Biochemist: How does a small protein grip a stretch of β-sheet where oily side chains lie beside charged ones? The target is the jmjC domain-containing protein 8-like of Saccostrea cucullata, possibly a single domain.

Target: MTLHYKFQDGVDDSIFFLGASSSGVSFHKHADAWNRVIYGQKRWFLFPSTHTPPGGVYPGFTQMEWYDRIYPSLSGEDLPMECVQEAGEILYLPEGTYHGTINLGDTVAIGIQKKEASIETEKLFYK

Starting 78-residue minibinder: QKFKSNFFFDFSGSKNEIKETLKRYIKILKKLAKETDDKKEAKEWARELDEDVDKDENLYAILKKVAEVFMELDEELR

Backbone model:
Amino acid sequence: MTLHYKFQDGVDDSIFFLGASSSGVSFHKHADAWNRVIYGQKRWFLFPSTHTPPGGVYPGFTQMEWYDRIYPSLSGEDLPMECVQEAGEILYLPEGTYHGTINLGDTVAIGIQKKEASIETEKLFYK
Amino acid sequence: QKFKSNFFFDFSGSKNEIKETLKRYIKILKKLAKETDDKKEAKEWARELDEDVDKDENLYAILKKVAEVFMELDEELR
């Protein structure tokens, strides 16, 4: 179960994340963003803006389901860039970077996203 | 500057499942508050939030307060 709490701070959107282990956000992209993990750990899967993630964007299944079903078949150029973000670390996501996440244990994070006229990011936040 | 907020919640599950999830995060908040000498207010807020969940209070308001307390703790740890 994932609880999201979005608020706006000046010209930027702030998003508060509470996620259980194995929960996360499916692949998507938006304007420049920063993510700070306050507690727990967050695993990231990234693709450059020119490489649509295998399995699709907002594919209607969880990032954990993507990891279980699609990720094992990937090789070569279809492999994502990956990292595990620790508590206290900040990850910067350049505009257009495709990203999906999986929480490792209970995880608390805050994201800051640059505000722009992008409707896709704001409207598709939770689905 | 922190002067404008839009709130958007994506709750999945029953009301009871959401309450149990909130209680888990309040428990994490209590743990963090105990590990920091300067966080006596955060410990009191965490206790009050835990009681509010048990009383079936407005879950949206509780989530907002949880987020604010975590952000305050994070700022003091920076």

Structural biologist: All structures and outcomes here are computed, not measured. Initially, the binder's strand lies along target Y5, F7 and Q8, helix 1 reaches target L18 and D106, and helix 3 covers target F16 and R36.

Biochemist: What do N6M and D10L do to affinity?

Structural biologist: They lower predicted affinity sharply. Strand residue N6 only grazes the target, while loop residue D10 rests against target Y126. With both made hydrophobic, no reliable pose emerges, so contacts cannot assign blame.

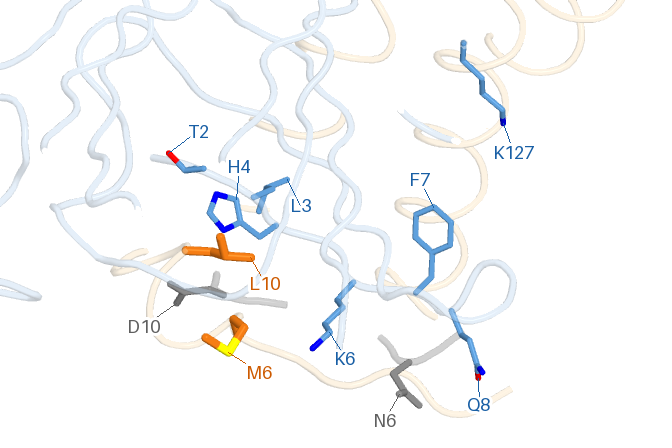
D10L and N6M near target T2, H4 and K6, with old side chains gray, new ones orange and target residues blue. The close-ups each come from a single predicted structure, whose polar contacts are dashed; the description keeps to bonds found in a majority of the models.

Biochemist: Can you tell me whether F8E with T21F improves affinity?

Structural biologist: Yes, predicted affinity improves, making this the running best. On helix 1, T21 reaches only target M1, whereas phenylalanine also covers L3, L18, G19 and A20. That broader burial plausibly outweighs the strand's lost contact between binder F8 and target F125.

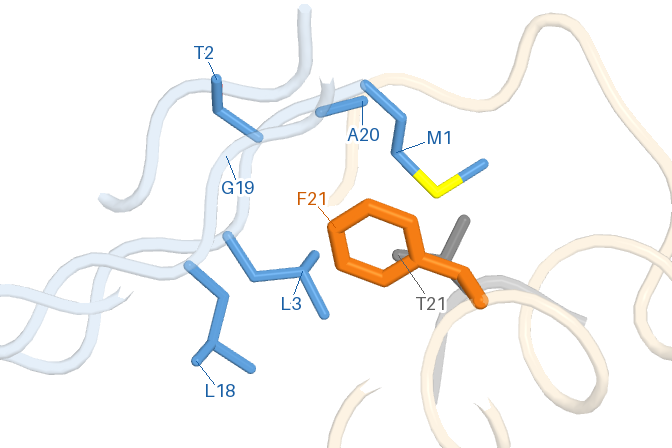
T21F beside target M1, L3, L18, G19 and A20.

Biochemist: True or false: against the running best, R24H, L32I, M71W and R78Y would favor binding.

Structural biologist: False; they are predicted to disfavor it. The terminal tyrosine adds packing and a hydrogen bond to the backbone of target I38, I32 meets target Y39, and W71 keeps methionine's partners. However, H24 on helix 1 trades a salt bridge with target D106 for a hydrogen bond, one possible cost.

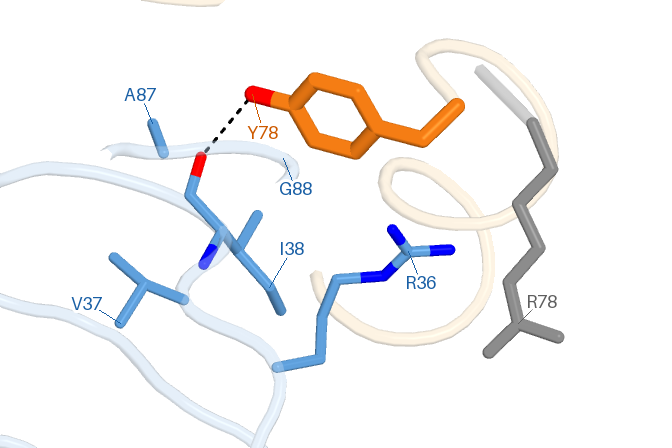
R78Y beside target R36, I38, A87 and G88.

Biochemist: Is the Q1Y, F11V, K64V, F70V variant a stronger binder?

Structural biologist: No, it is modelled as weaker, in a shifted pose. On helix 3, V64 loses lysine's contact with target Y5. V70 still touches target F16 and V108, but probably covers them less fully than a ring does.

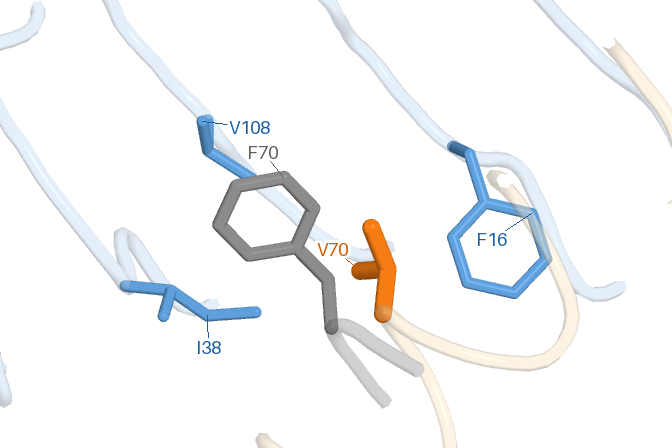
F70V beside target F16, I38 and V108.

Biochemist: Would E8Q, D10E, L22Y and R78M tighten or loosen the grip?

Structural biologist: Neither, by prediction, so the running best stands. Loop residue E10 gains a hydrogen bond to target H4, and M78 removes a positive charge near target R36, without net benefit.

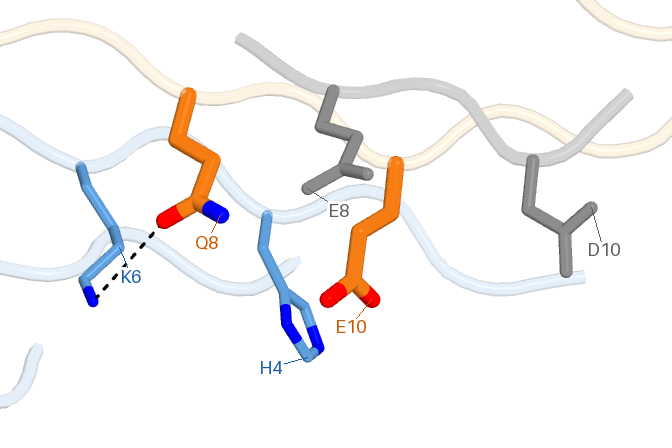
E8Q and D10E near target H4 and K6, with the old binder laid onto the new pose.

Biochemist: What do F7M, F21Y, L63I and F70V do to affinity?

Structural biologist: Predicted affinity plunges, with no dependable pose. The original residues, spread over the strand and helices 1 and 3, together cover target L3, Y5, F16 and L18. Reshaping so much hydrophobic surface at once may spoil the fit.

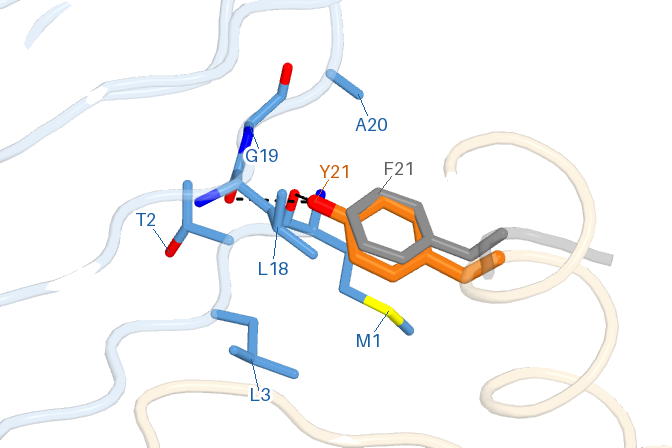
F21Y with target M1, L3, L18 and G19.

Biochemist: Do F3N and A67F improve affinity?

Structural biologist: No, computed affinity drops. Loop residue N3 merely brushes the target. On helix 3, F67 keeps alanine's partners, target Y5 and F16, and adds target F7 and I110. Binder M71 loses target F7, however, suggesting that the ring crowds its neighbor.

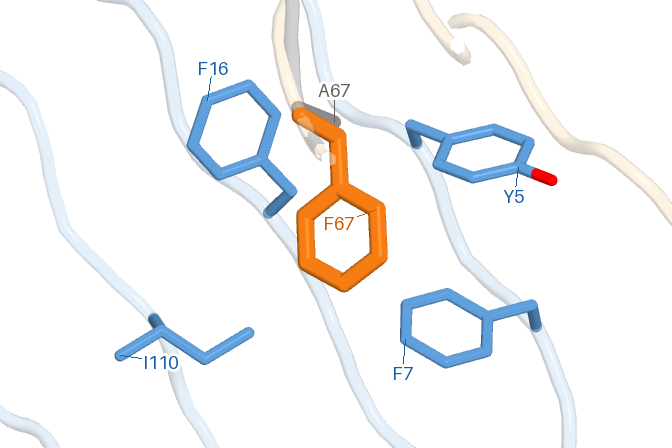
A67F among target Y5, F7, F16 and I110.

Biochemist: True or false: Q1M, E17Q, F70K and D74S would favor binding.

Structural biologist: False; predicted binding is far weaker, and the pose is uncertain. On helix 3, F70K puts a charge where a ring meets target F16 and V108, while D74S removes the acid paired with target R36. Either could be costly.

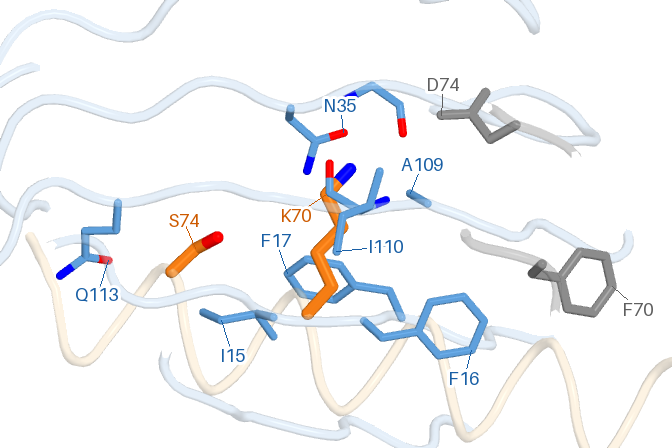
F70K and D74S near target F16, R36 and I110, with the variant laid onto the earlier design's pose.

Biochemist: Is the S5N, F9Q, L63F, M71Q variant stronger?

Structural biologist: No, it is predicted to be weaker. On helix 3, F63 reaches beyond target L3 to H4, Y5, F16 and L18. But polar Q71 loses target F7, and binder F7 leaves target Y5, so local gains may cost packing nearby.

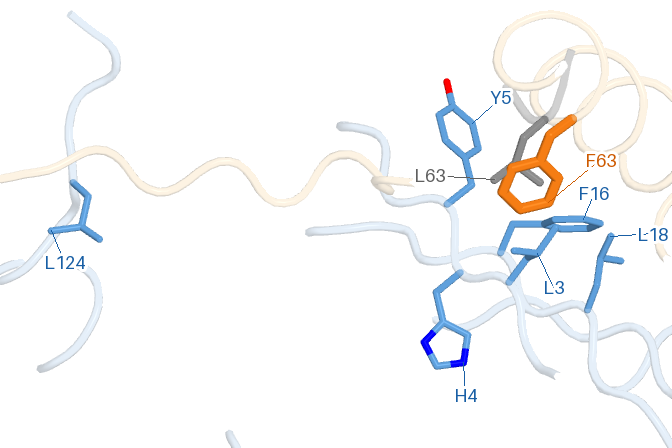
L63F among target L3, H4, Y5, F16 and L18.

Biochemist: Would D74N with R78K tighten or loosen the grip?

Structural biologist: Loosen it greatly, in the model. N74 still touches target R36 and I38, but a hydrogen bond replaces the salt bridge to R36. K78 remains positive beside that arginine, so the likely problem is like charges without the compensating acid.

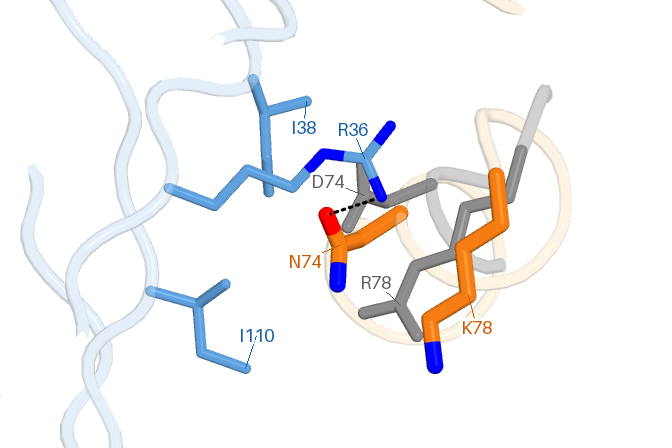
D74N and R78K beside target R36, I38 and I110.

Biochemist: What do S12D and R78Q do to affinity?

Structural biologist: Nothing meaningful; predicted affinity holds steady, and neither is kept. Loop position 12 has no lasting target contact either way. Neutral Q78 lies against target R36, suggesting that arginine's repulsion there costs little while binder D74 is present.

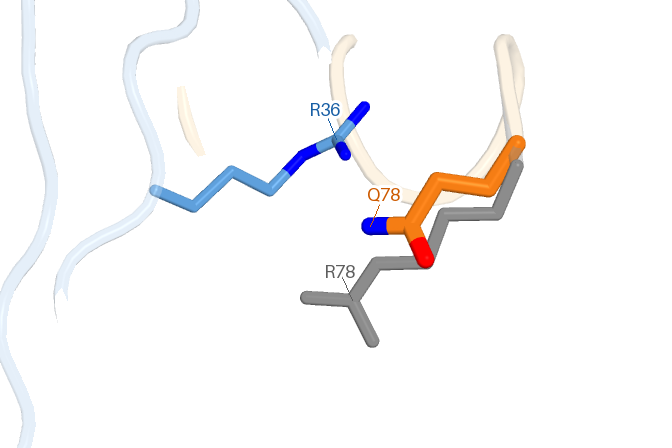
R78Q beside target R36.

Biochemist: Can you tell me whether Y25F with V66L improves affinity?

Structural biologist: Yes, modelled affinity improves, and both join the running best. On helix 1, F25 gives up a hydrogen bond to the backbone of target G19 and nestles against that glycine, keeping target L18, D106 and V108. On helix 3, the longer L66 engages target F16, which valine only skims. The pose shifts, and better nonpolar fit at either position could explain the gain.

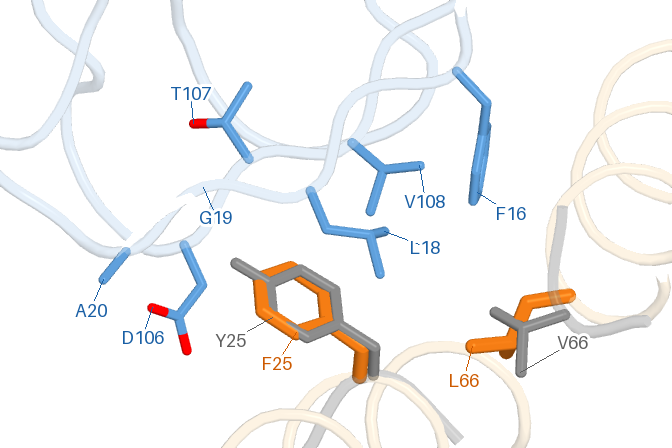
Y25F and V66L near target F16, L18, G19 and V108.

Biochemist: True or false: K4Y, N6E, F21W and R78D would favor binding.

Structural biologist: False; they are expected to disfavor it strongly. The strand gains backbone hydrogen bonds to target K6 and Q8, and D78 forms a salt bridge with target R36. Yet W21 loses target G19 and A20, and binder D10 loses its hydrogen bond to target T2. Tryptophan may fit poorly, though the contacts hardly explain so large a drop.

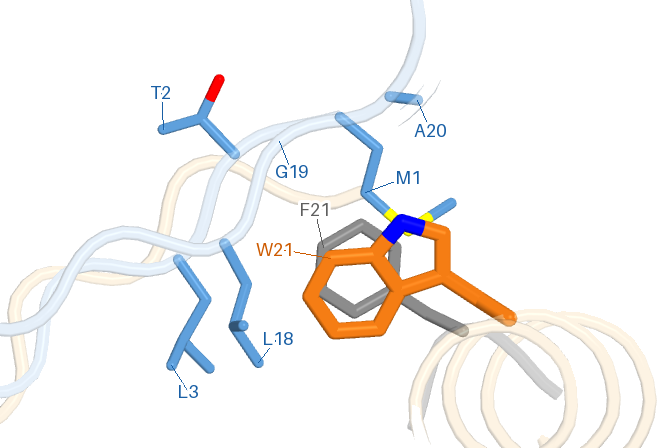
F21W beside target M1, L3, L18, G19 and A20.

Biochemist: Is the E8N, F21I, I28Y, D74E variant stronger?

Structural biologist: No, it is modelled as much weaker, and the pose moves. I21 loses target M1, L3 and L18, while binder F25 loses target L18 and G19. E74 keeps its charge but makes no stable contact, so an acid alone apparently cannot secure the salt bridge.

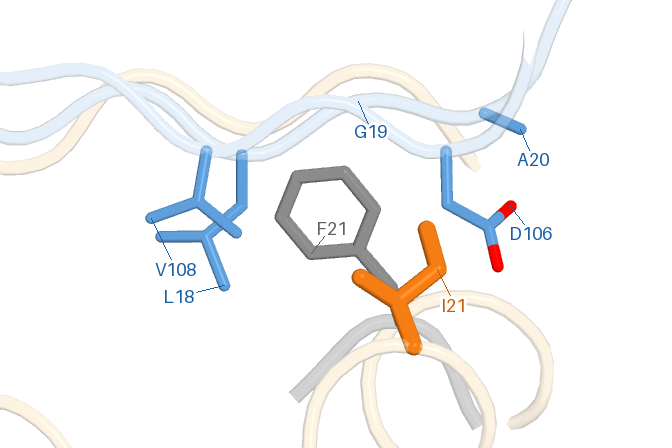
F21I near target L18, G19, A20 and D106, with the old binder laid onto the new pose.

Biochemist: Would K31W with D74I tighten or loosen the grip?

Structural biologist: Neither, the prediction says, so both are set aside. In a shifted pose, I74 exchanges the salt bridge for packing against target F16, I38 and I110, while W31 on helix 1 leans on target Y39. Hydrophobic contact may compensate for the missing ion pair.

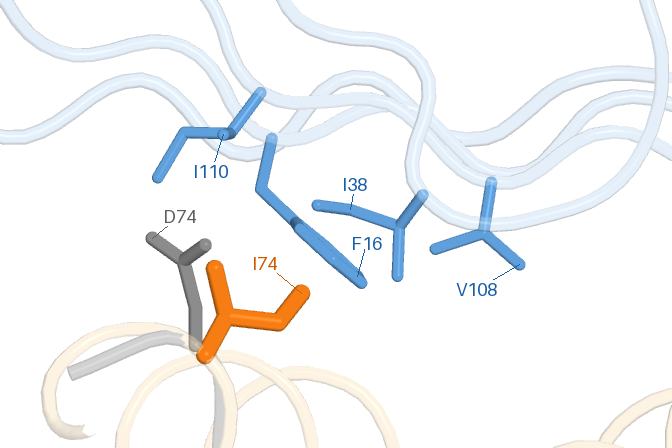
D74I near target F16, I38 and I110, with the old binder laid onto the new pose.

Biochemist: What do K2R, F9L, T36V and L63V do to affinity?

Structural biologist: They raise predicted affinity, and all are carried forward. Loop positions 2 and 36 make no sustained target contact. Strand residue L9 retains target L3, and V63 on helix 3 retains target L3 and Y5. Binder F7 now meets target Y5, and E8 meets target K6. Smaller side chains perhaps let the strand settle, but no substitution is isolated.

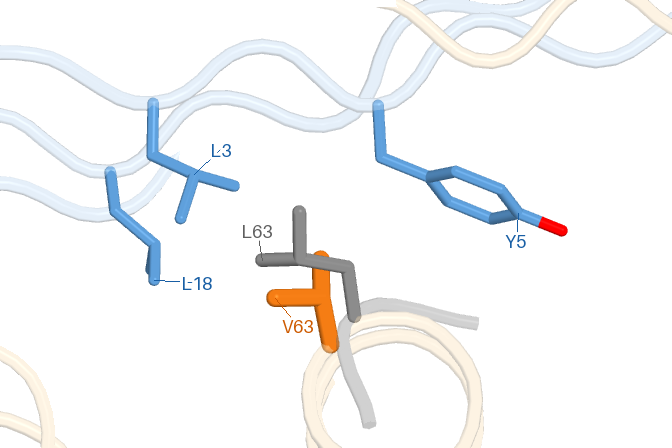
L63V beside target L3, Y5 and L18.

Biochemist: Do F11H and L22Q improve affinity?

Structural biologist: No, computed affinity drops, despite new backbone hydrogen bonds along the strand. Loop residue H11 still touches target M1, while Q22 on helix 1 loses leucine's faint contact with target L3 and L18. Added polarity may suit this oily patch, or the binder's core, poorly.

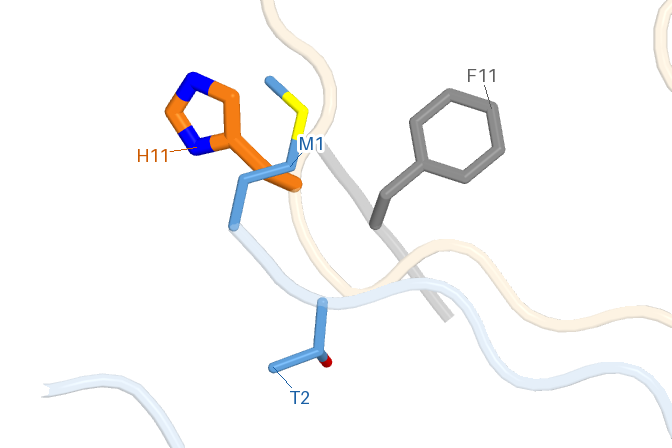
F11H beside target M1 and T2.

Biochemist: True or false: S5Q, N6T, F7I and A67H would favor binding.

Structural biologist: True, by prediction, and this becomes the running best. Where serine only grazes target Q8, Q5 hydrogen-bonds to target Y5. I7 adds target L3 to its contact with target Y5, and H67 on helix 3 swaps target Y5 for F7, keeping F16. The pose shifts, with binder T6, E8 and D10 pairing backbones with target K6, H4 and T2. Threonine and isoleucine favor strands, which may encourage that pairing.

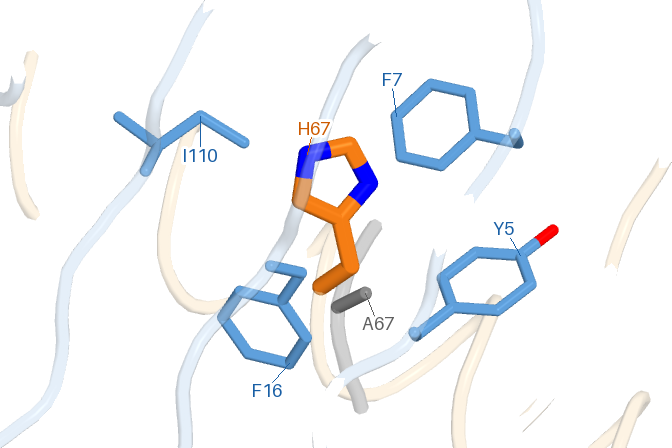
A67H among target Y5, F7, F16 and I110.

Biochemist: Which design is best overall?

Structural biologist: The one from that last trial, predicted to bind far better than the start, with a confidently modelled interface. It carries K2R, S5Q, N6T, F7I, F8E, F9L, T21F, Y25F, T36V, L63V, V66L and A67H.

Final sequence: QRFKQTIELDFSGSKNEIKEFLKRFIKILKKLAKEVDDKKEAKEWARELDEDVDKDENLYAIVKKLHEVFMELDEELR

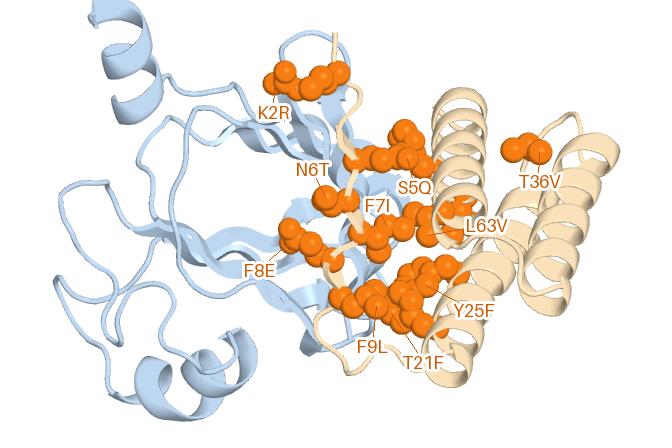
The final complex, with the target pale blue, the binder pale orange and side chains that differ from the start as orange spheres.

Biochemist: So what does this target want from a binder?

Structural biologist: The substitutions come in groups, so individual preferences are inferences. The predictions favor a strand whose positions 4, 6, 8 and 10 pair with the target's backbone, with aliphatic residues at 7 and 9 over target L3. On helix 1, they favor phenylalanines at 21 and 25 around target L18, and arginine at 24 opposite target D106. On helix 3, they favor compact V63, then L66, H67 and F70 around target F16, and M71 against target I110. Position 74 suits aspartate paired with target R36, though isoleucine is tolerated alongside K31W.

Designs fare worse in the predictions when they replace binder F21 or F70, put phenylalanine at 63 or 67, make 11 and 22 polar, or leave a neutral polar residue at 74. Extra contacts from a bulkier side chain are, by themselves, a poor guide to predicted affinity.